User: What is the target, and where does the binder sit?

Advisor: The target is lysozyme. A 64-residue minibinder lays two helices across a largely helical site that combines aromatic side chains with many arginines and lysines. The structures and binding effects here are all computed predictions, not measurements.

User: The target sequence is: MQQGYRYERTAPAGKAFAPGFAPELTPADMLSLGVFCGKYMTDCTAEFPASWFENAKLAGDRPDCSLNYFGVRASTPLRVWIEKGWIHPDDPRGWFQWYCRYYSGRRMPVEDRRQVARWRAFRRHAAQIVKNCNPGDPFCRPKQRQALLQWAYDSRIL

The starting binder is: MKKLKFKNIEESPDFIFEFAFMEDIGTDEERNELSKLWDNGSDEEFYEYAKEVFKKYGIELEIE

Backbone model:
């Protein structure tokens, strides 16, 4: 957790999600499958339940994209998102940090609506995979499948 | 015309790809071609096609 930042949990963990927000993977699921080249959670383990990290794929000092479920890099470097102004200062690690805190019960109505809308836009990636790939084929569009996992869509079954 | 600037071509594809889907840039067919190039094309192939698509939507992509 960044220094000096505090937040309240006003909803039960894993419950009371905004209408239409239905992530297919929990934060623990994503960590165990392998996301973000093992990097964005390596300094946040004290903030979240220890059970989330029992089987988590976390990198050491450097990103390791072999830890990703599909074995490929599928995310923009955080620096680029920051430079383009798409990162909220309360979640400097981006969408996945927001999702972990939202899942844990933090509510920020304006920001939550923004992040849910971004999540909803990713659903079109799932539709493309269904149309263009045999179900469950990890060699068909692995970067697109990895990106879906990193936004809590279970692209393994598509 | 809005401009999106990148320091080098290698950092551009992942942001451009995510931006296109979040901001509804391109037709379904154009976004599908972006997806194919993102998975299977070079950074240069992706960038040049993305530049064509984004220009039609009033967005110029630039390498600084």
């Amino acid at each position: 957790m960044q220094q000096g930042y505090r937040y309240e949990r006003t909803a039960p963990a894993g419950k009371a999600f905004a209408p239409g927000f239905a992530p297919e993977l929990t934060p623990a699921d994503m960590l165990s499958l392998g996301v973000f080249c093992g990097k964005y959670m390596t300094d946040c383990t004290a903030e979240f339940p220890a059970s989330w990290f029992e089987n988590a794929k976390l990198a050491g000092d450097r990103p390791d994209c072999s830890l990703n479920y599909f074995g490929v890099r599928a995310s923009t470097p955080l620096r680029v998102w920051i430079e383009k102004g798409w990162i909220h200062p309360d979640d400097p690690r981006g969408w996945f940090q927001w999702y972990c805190r939202y899942y844990s019960g933090r509510r920020m109505p304006v920001e939550d609506r923004r992040q849910v809308a971004r999540w909803r836009a990713f659903r079109r990636h799932a539709a493309q995979i269904v149309k263009n790939c045999n179900p469950g084929d990890p060699f068909c569009r692995p970067k697109q499948r990895q990106a879906l996992l990193q936004w809590a869509y279970d692209s393994r079954i598509l | 015309m809005k401009k999106l600037k990148f320091k080098n071509i290698e950092e551009s594809p992942d942001f451009i790809f995510e931006f296109a889907f979040m901001e509804d840039i391109g037709t379904d067919e154009e976004r599908n071609e972006l997806s194919k190039l993102w998975d299977n094309g070079s950074d240069e192939e992706f960038y040049e096609y993305a530049k064509e698509v984004f220009k039609k939507y009033g967005i110029e992509l630039e390498i600084e």

Each design is compared with the baseline, the best one so far. What does the binder replacement M22K do to the strength of the complex?

Advisor: It is predicted to weaken it greatly. M22, on the binder's first helix, packs against target W86, R118, F122 and W151. With lysine there, no reliable pose emerges. A positive charge is probably unwelcome in this aromatic pocket beside an arginine.

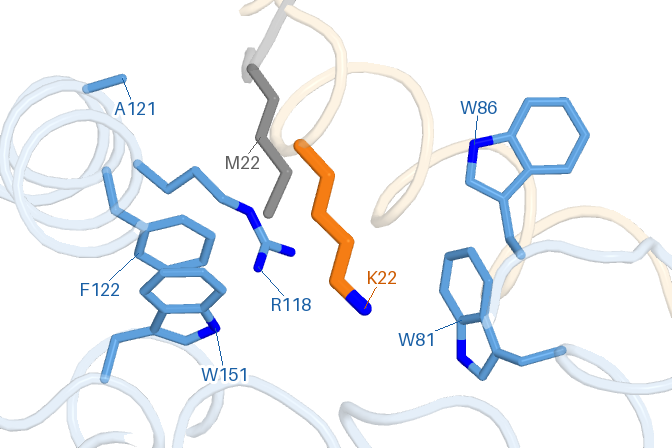
M22K, with the old side chain gray, the new one orange, and target residues including W86, R118, F122 and W151 blue. The close-ups each come from a single predicted structure, whose polar contacts are dashed; the discussion ignores those that don't recur across predictions.

User: Is binding preserved, improved or reduced following K7R?

Advisor: Preserved, in the prediction. This loop lysine forms a salt bridge with target E83 and lies near the like charge of target R79. Arginine adds some packing on R79 but keeps both the attraction and the repulsion.

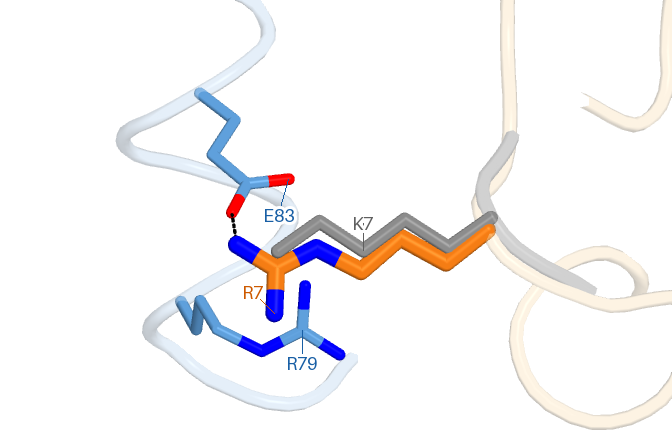
K7R beside target R79 and E83.

User: Say whether F21L raises binding.

Advisor: It doesn't; predicted binding falls. F21, on the first helix, rests against target R124, H125 and Q128. Leucine keeps the backbone hydrogen bond to R124 but no longer reaches Q128, suggesting that it covers too little surface. Binder N32 also loses its hydrogen bond to target R141, and binder S35 switches from target Q144 to R141.

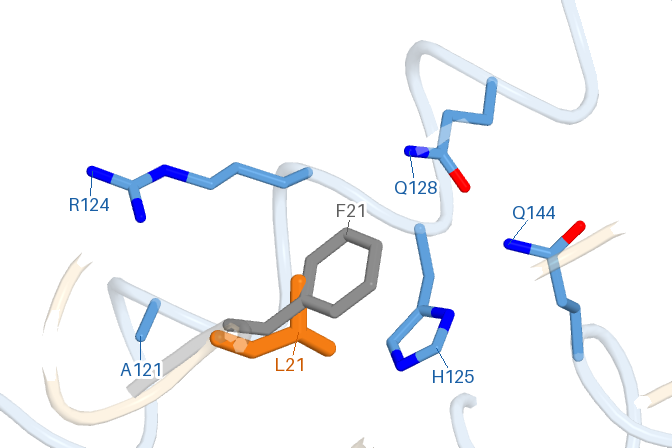
F21L with target R124, H125 and Q128.

User: What does F21W do?

Advisor: It weakens the modelled complex. Tryptophan keeps phenylalanine's partners, but binder W38 loses its backbone hydrogen bond to target K143. The larger ring may nudge the second helix, though the local contacts offer no clear explanation.

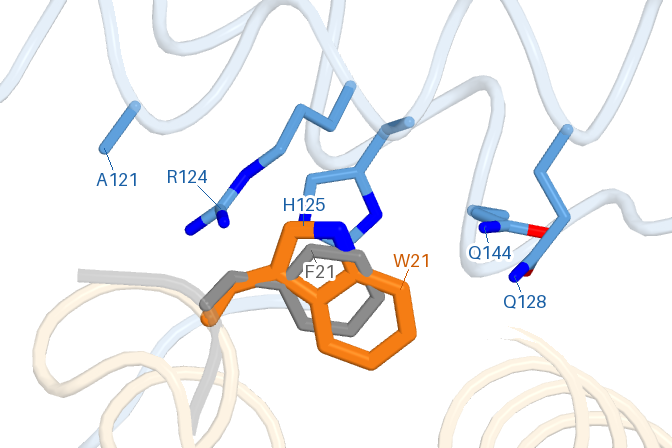
F21W with target R124, H125 and Q128.

User: How does binding fare with E23D?

Advisor: It is predicted to be preserved. E23, at the end of the first helix, leans on target W86, while the shorter aspartate makes no lasting contact. That packing apparently matters little.

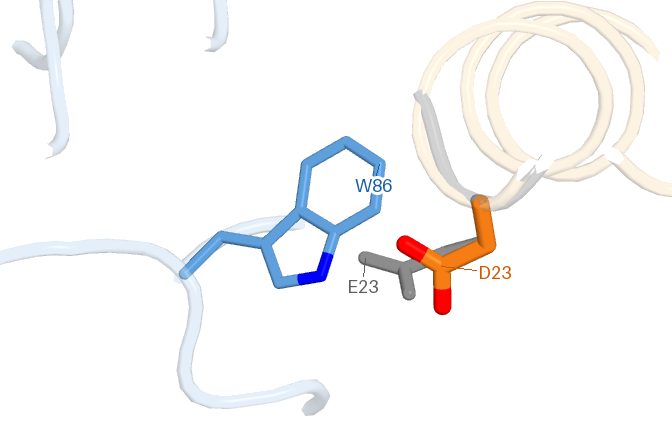
E23D near target W86.

User: Does W38R raise binding?

Advisor: No, computed binding is about flat. W38, on the second helix, packs against target A74, K143, Q144 and A147. Arginine trades this, and the backbone bond to K143, for a hydrogen bond to A74's backbone. Salt bridges from binder K7 to target E83 and binder D14 to target K143 also go. The big ring seems dispensable.

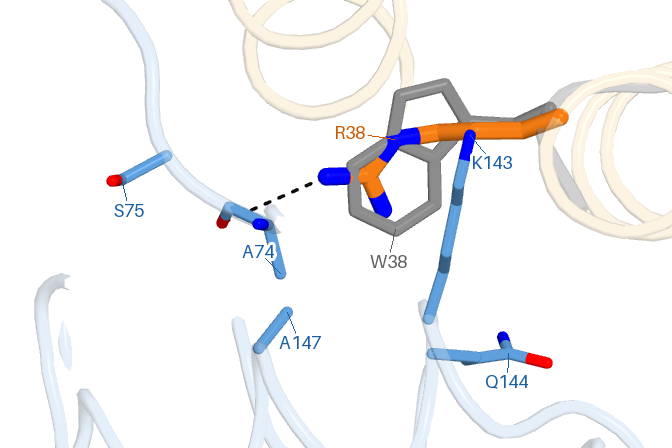
W38R with target A74, K143, Q144 and A147.

User: What is the effect of S35L?

Advisor: A large predicted weakening. S35, on the second helix, hydrogen-bonds to target Q128 and Q144, and the leucine design has no trustworthy pose. Leucine's side chain cannot form those bonds and is probably too bulky for this polar spot.

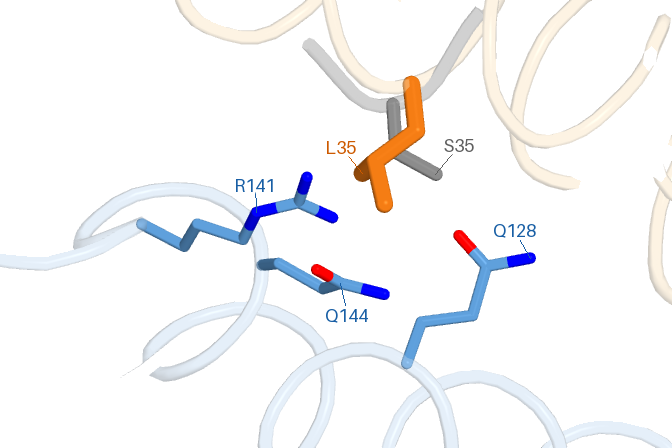
S35L with target Q128, R141 and Q144.

User: Is binding preserved, improved or reduced with N32Q?

Advisor: Reduced, according to the prediction. N32, a turn earlier on that helix, packs on target Q128 and hydrogen-bonds to target R141. Glutamine keeps only the packing, and binder S35 swaps target Q144 for R141. The extra length seems to misplace the amide.

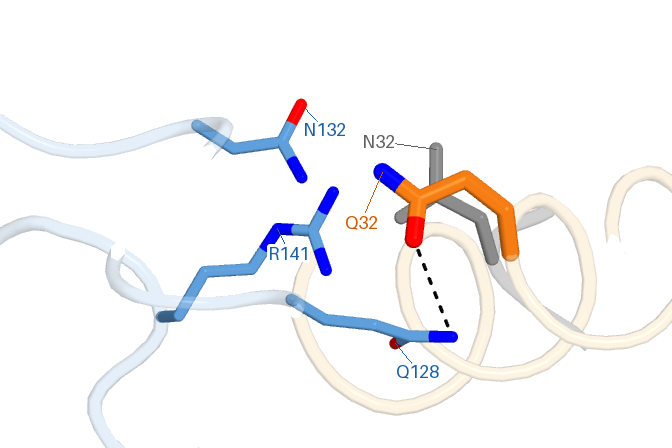
N32Q with target Q128, N132 and R141.

User: Say whether D39A raises binding.

Advisor: It doesn't; predicted binding drops sharply, leaving no dependable pose. D39, on the second helix, packs against target R141 and K143 and hydrogen-bonds to the backbone of K143 and Q144. A carboxylate suits backbone NH groups in positive surroundings, so alanine likely removes an anchor.

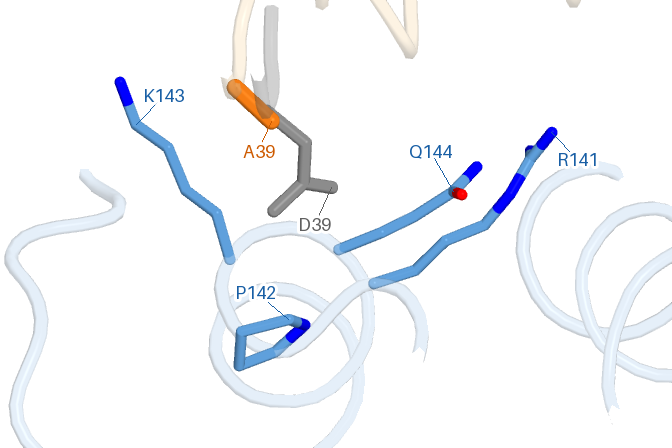
D39A beside target R141, P142, K143 and Q144.

User: What does E11P do to the complex?

Advisor: It is expected to weaken it. E11, at the start of the first helix, forms a salt bridge with target R79 and packs on target V80. Proline holds neither contact. Binder I9 takes up packing on both, but binder K7 loses target E83 and binder F15 loses target K84. Both the missing charge and the constrained backbone could contribute.

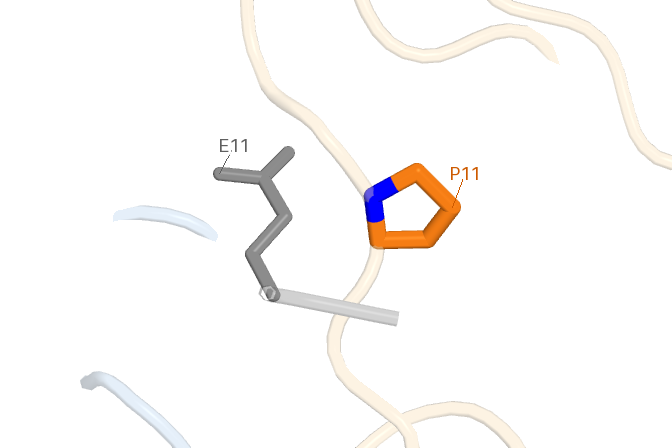
E11P, with the old binder laid onto the new pose and no target residue close enough to be drawn.

User: Where does D14E leave binding?

Advisor: About where it was, in the model. D14, on the first helix, forms salt bridges with target R73 and K143 and packs on target S75 and T76. Glutamate keeps the R73 bridge and the packing. It loses the K143 bridge and a backbone hydrogen bond to T76, apparently at little cost.

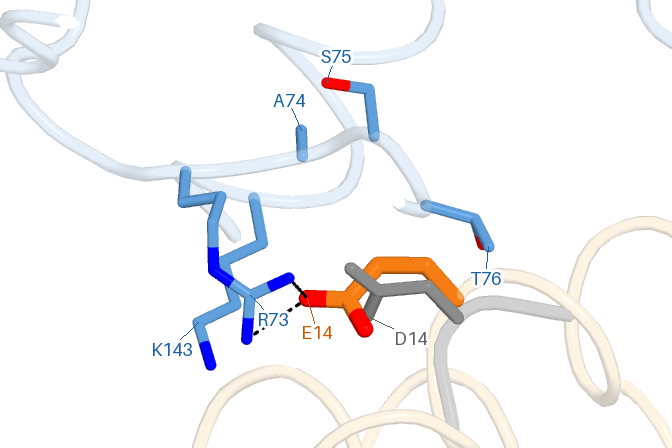
D14E with target R73, S75, T76 and K143.

User: Does W38Y raise binding?

Advisor: It does, in the prediction, and this becomes the baseline. Tyrosine packs only on target K143, giving up A74, Q144 and A147, and the same salt bridges vanish as with arginine. However, binder F17 now packs on target Q144, binder D39 meets target P142, and binder E18 hydrogen-bonds to target T76. The smaller ring may let both helices settle better.

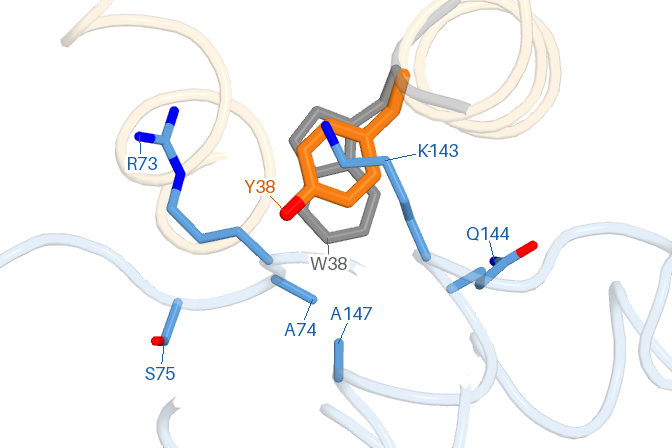
W38Y with target A74, K143, Q144 and A147.

User: With W38Y in place, what does K7E do?

Advisor: Nothing notable is predicted. Reversing this loop charge turns the repulsion from target R79 into a salt bridge, but puts an acid near target E83. With opposite charges side by side on the target, the effects plausibly cancel.

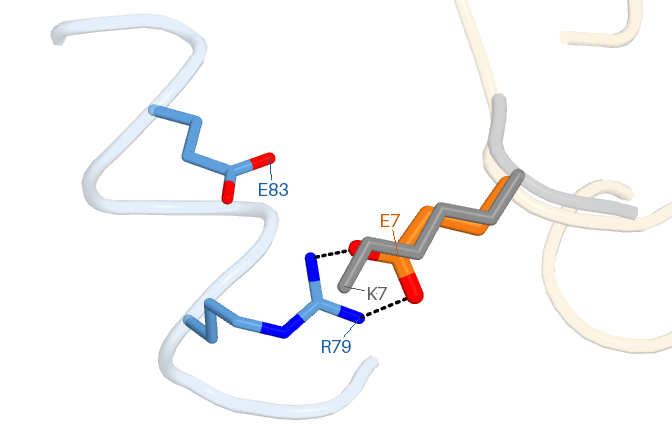
K7E beside target R79 and E83.

User: Is binding preserved, improved or reduced following E18D?

Advisor: Reduced, as modelled. E18, midway along the first helix, packs on target W81 and hydrogen-bonds to target T76. Aspartate packs on W81 and target F122 but loses the bond, probably for lack of reach.

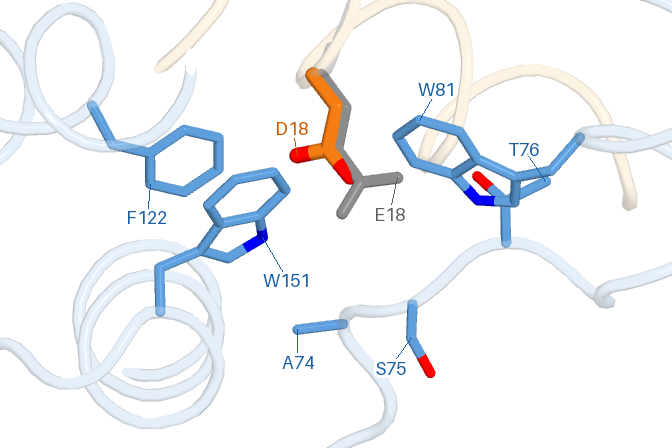
E18D with target T76, W81 and F122.

User: Say whether K36L raises binding.

Advisor: It doesn't; predicted binding is flat. Lysine and leucine both only graze target R141 from the second helix, so this position seems peripheral.

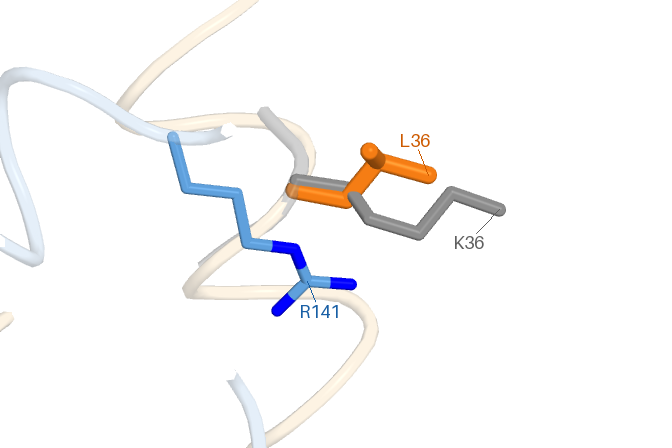
K36L near target R141.

User: What does D14H do to the strength of the complex?

Advisor: It strengthens the predicted complex and joins W38Y in the baseline. Histidine gives up the salt bridge to target R73 and the backbone bond to T76. It keeps the packing on S75 and T76, adds target A74, and hydrogen-bonds to A74's backbone. Binder F6 and E11 gain packing on target V80, while binder E18 loses its bond to T76. Fitting this target loop appears to matter more than pairing charges.

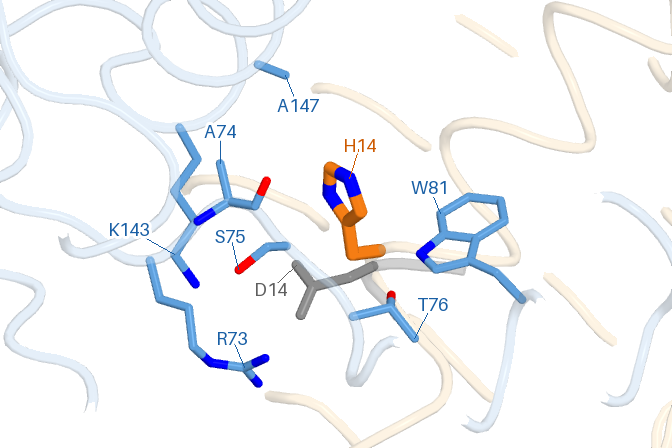
D14H with target R73, A74, S75 and T76.

User: How does E18D fare on this baseline?

Advisor: Predicted binding is greatly reduced. E18 now hydrogen-bonds to target W151 while packing on target W81 and F122. Aspartate keeps the packing but misses the bond. The partner differs from before, yet the likely lesson is the same: this acid needs glutamate's length.

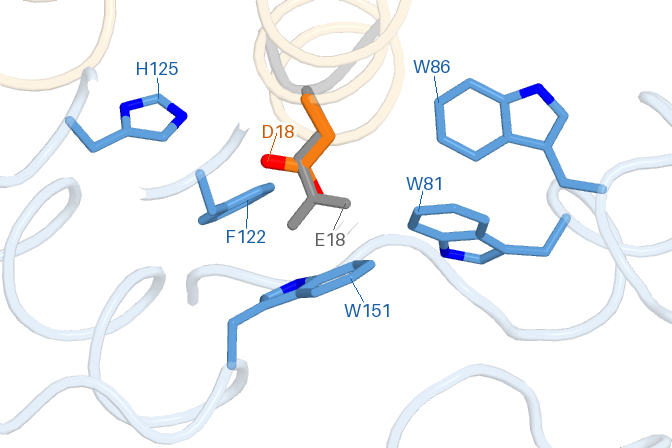
E18D with target W81, F122 and W151.

User: Does M22Q raise binding?

Advisor: No, computed binding holds about level. Glutamine still packs on target W86 and R118, and a new hydrogen bond to R118 may offset the lost contact with target F122 and W151. The pocket accepts a neutral polar group, which suggests that charge was lysine's problem, although that was on an earlier baseline.

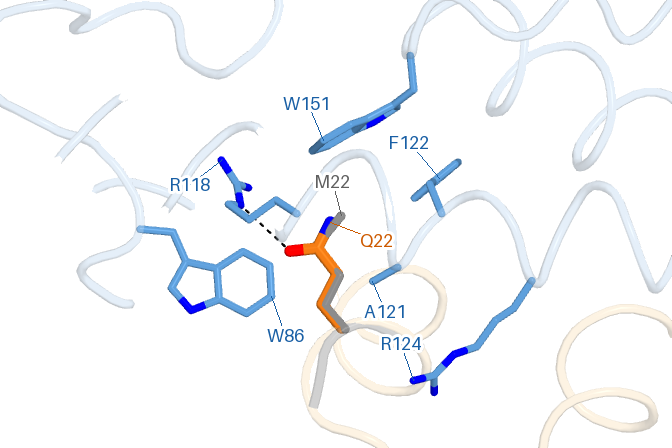
M22Q with target W86, R118, F122 and W151.

User: What is the effect of D24L?

Advisor: It strengthens the modelled complex and is carried forward. D24, in the loop between the helices, forms a salt bridge with target R124; leucine packs against that arginine instead. Binder M22 gains a backbone hydrogen bond to R124, binder R31 no longer sits near its like charge, and binder E18 switches its bond from target W151 to H125. An exposed salt bridge may be worth less than this packing and rearrangement.

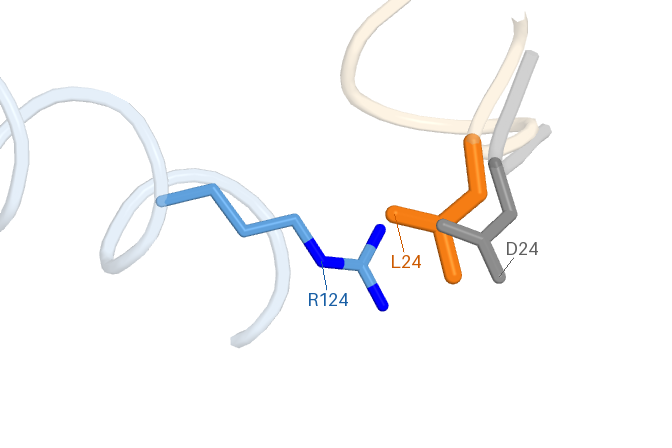
D24L beside target R124.

User: Which design is best overall?

Advisor: The one carrying D14H/D24L/W38Y. It is predicted to bind far better than the start, and its modelled interface is a confident one.

Its sequence is: MKKLKFKNIEESPHFIFEFAFMELIGTDEERNELSKLYDNGSDEEFYEYAKEVFKKYGIELEIE

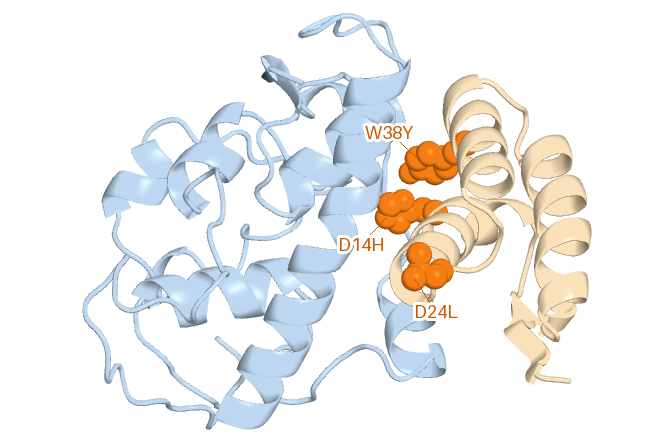
The final complex, target pale blue and binder pale orange, with the side chains changed by D14H/D24L/W38Y as orange spheres.

User: What does this target want from a binder?

Advisor: On the binder's first helix, the predictions favor E11 facing target R79, histidine at 14 against the target's A74 to T76 loop, and a full-length glutamate at 18 to reach a hydrogen-bond partner. Position 21 does best as phenylalanine over target R124, H125 and Q128. Position 22 suits a long, uncharged side chain, methionine or glutamine, in the aromatic pocket. Binder F15 and F19 also pack on the target, but go untested.

In the following loop, leucine is favored at 24. The second helix needs compact polar groups, N32, S35 and D39, for the target's Q128 and R141 to Q144, with tyrosine preferred at 38. Binder positions 7, 23 and 36 tolerate the replacements tried.

The predictions argue against proline at 11, aspartate at 18, leucine or tryptophan at 21, lysine at 22, glutamine at 32, leucine at 35 and alanine at 39. Although the site is rich in positive charge, fit and well-placed hydrogen bonds appear to count for more than collecting salt bridges.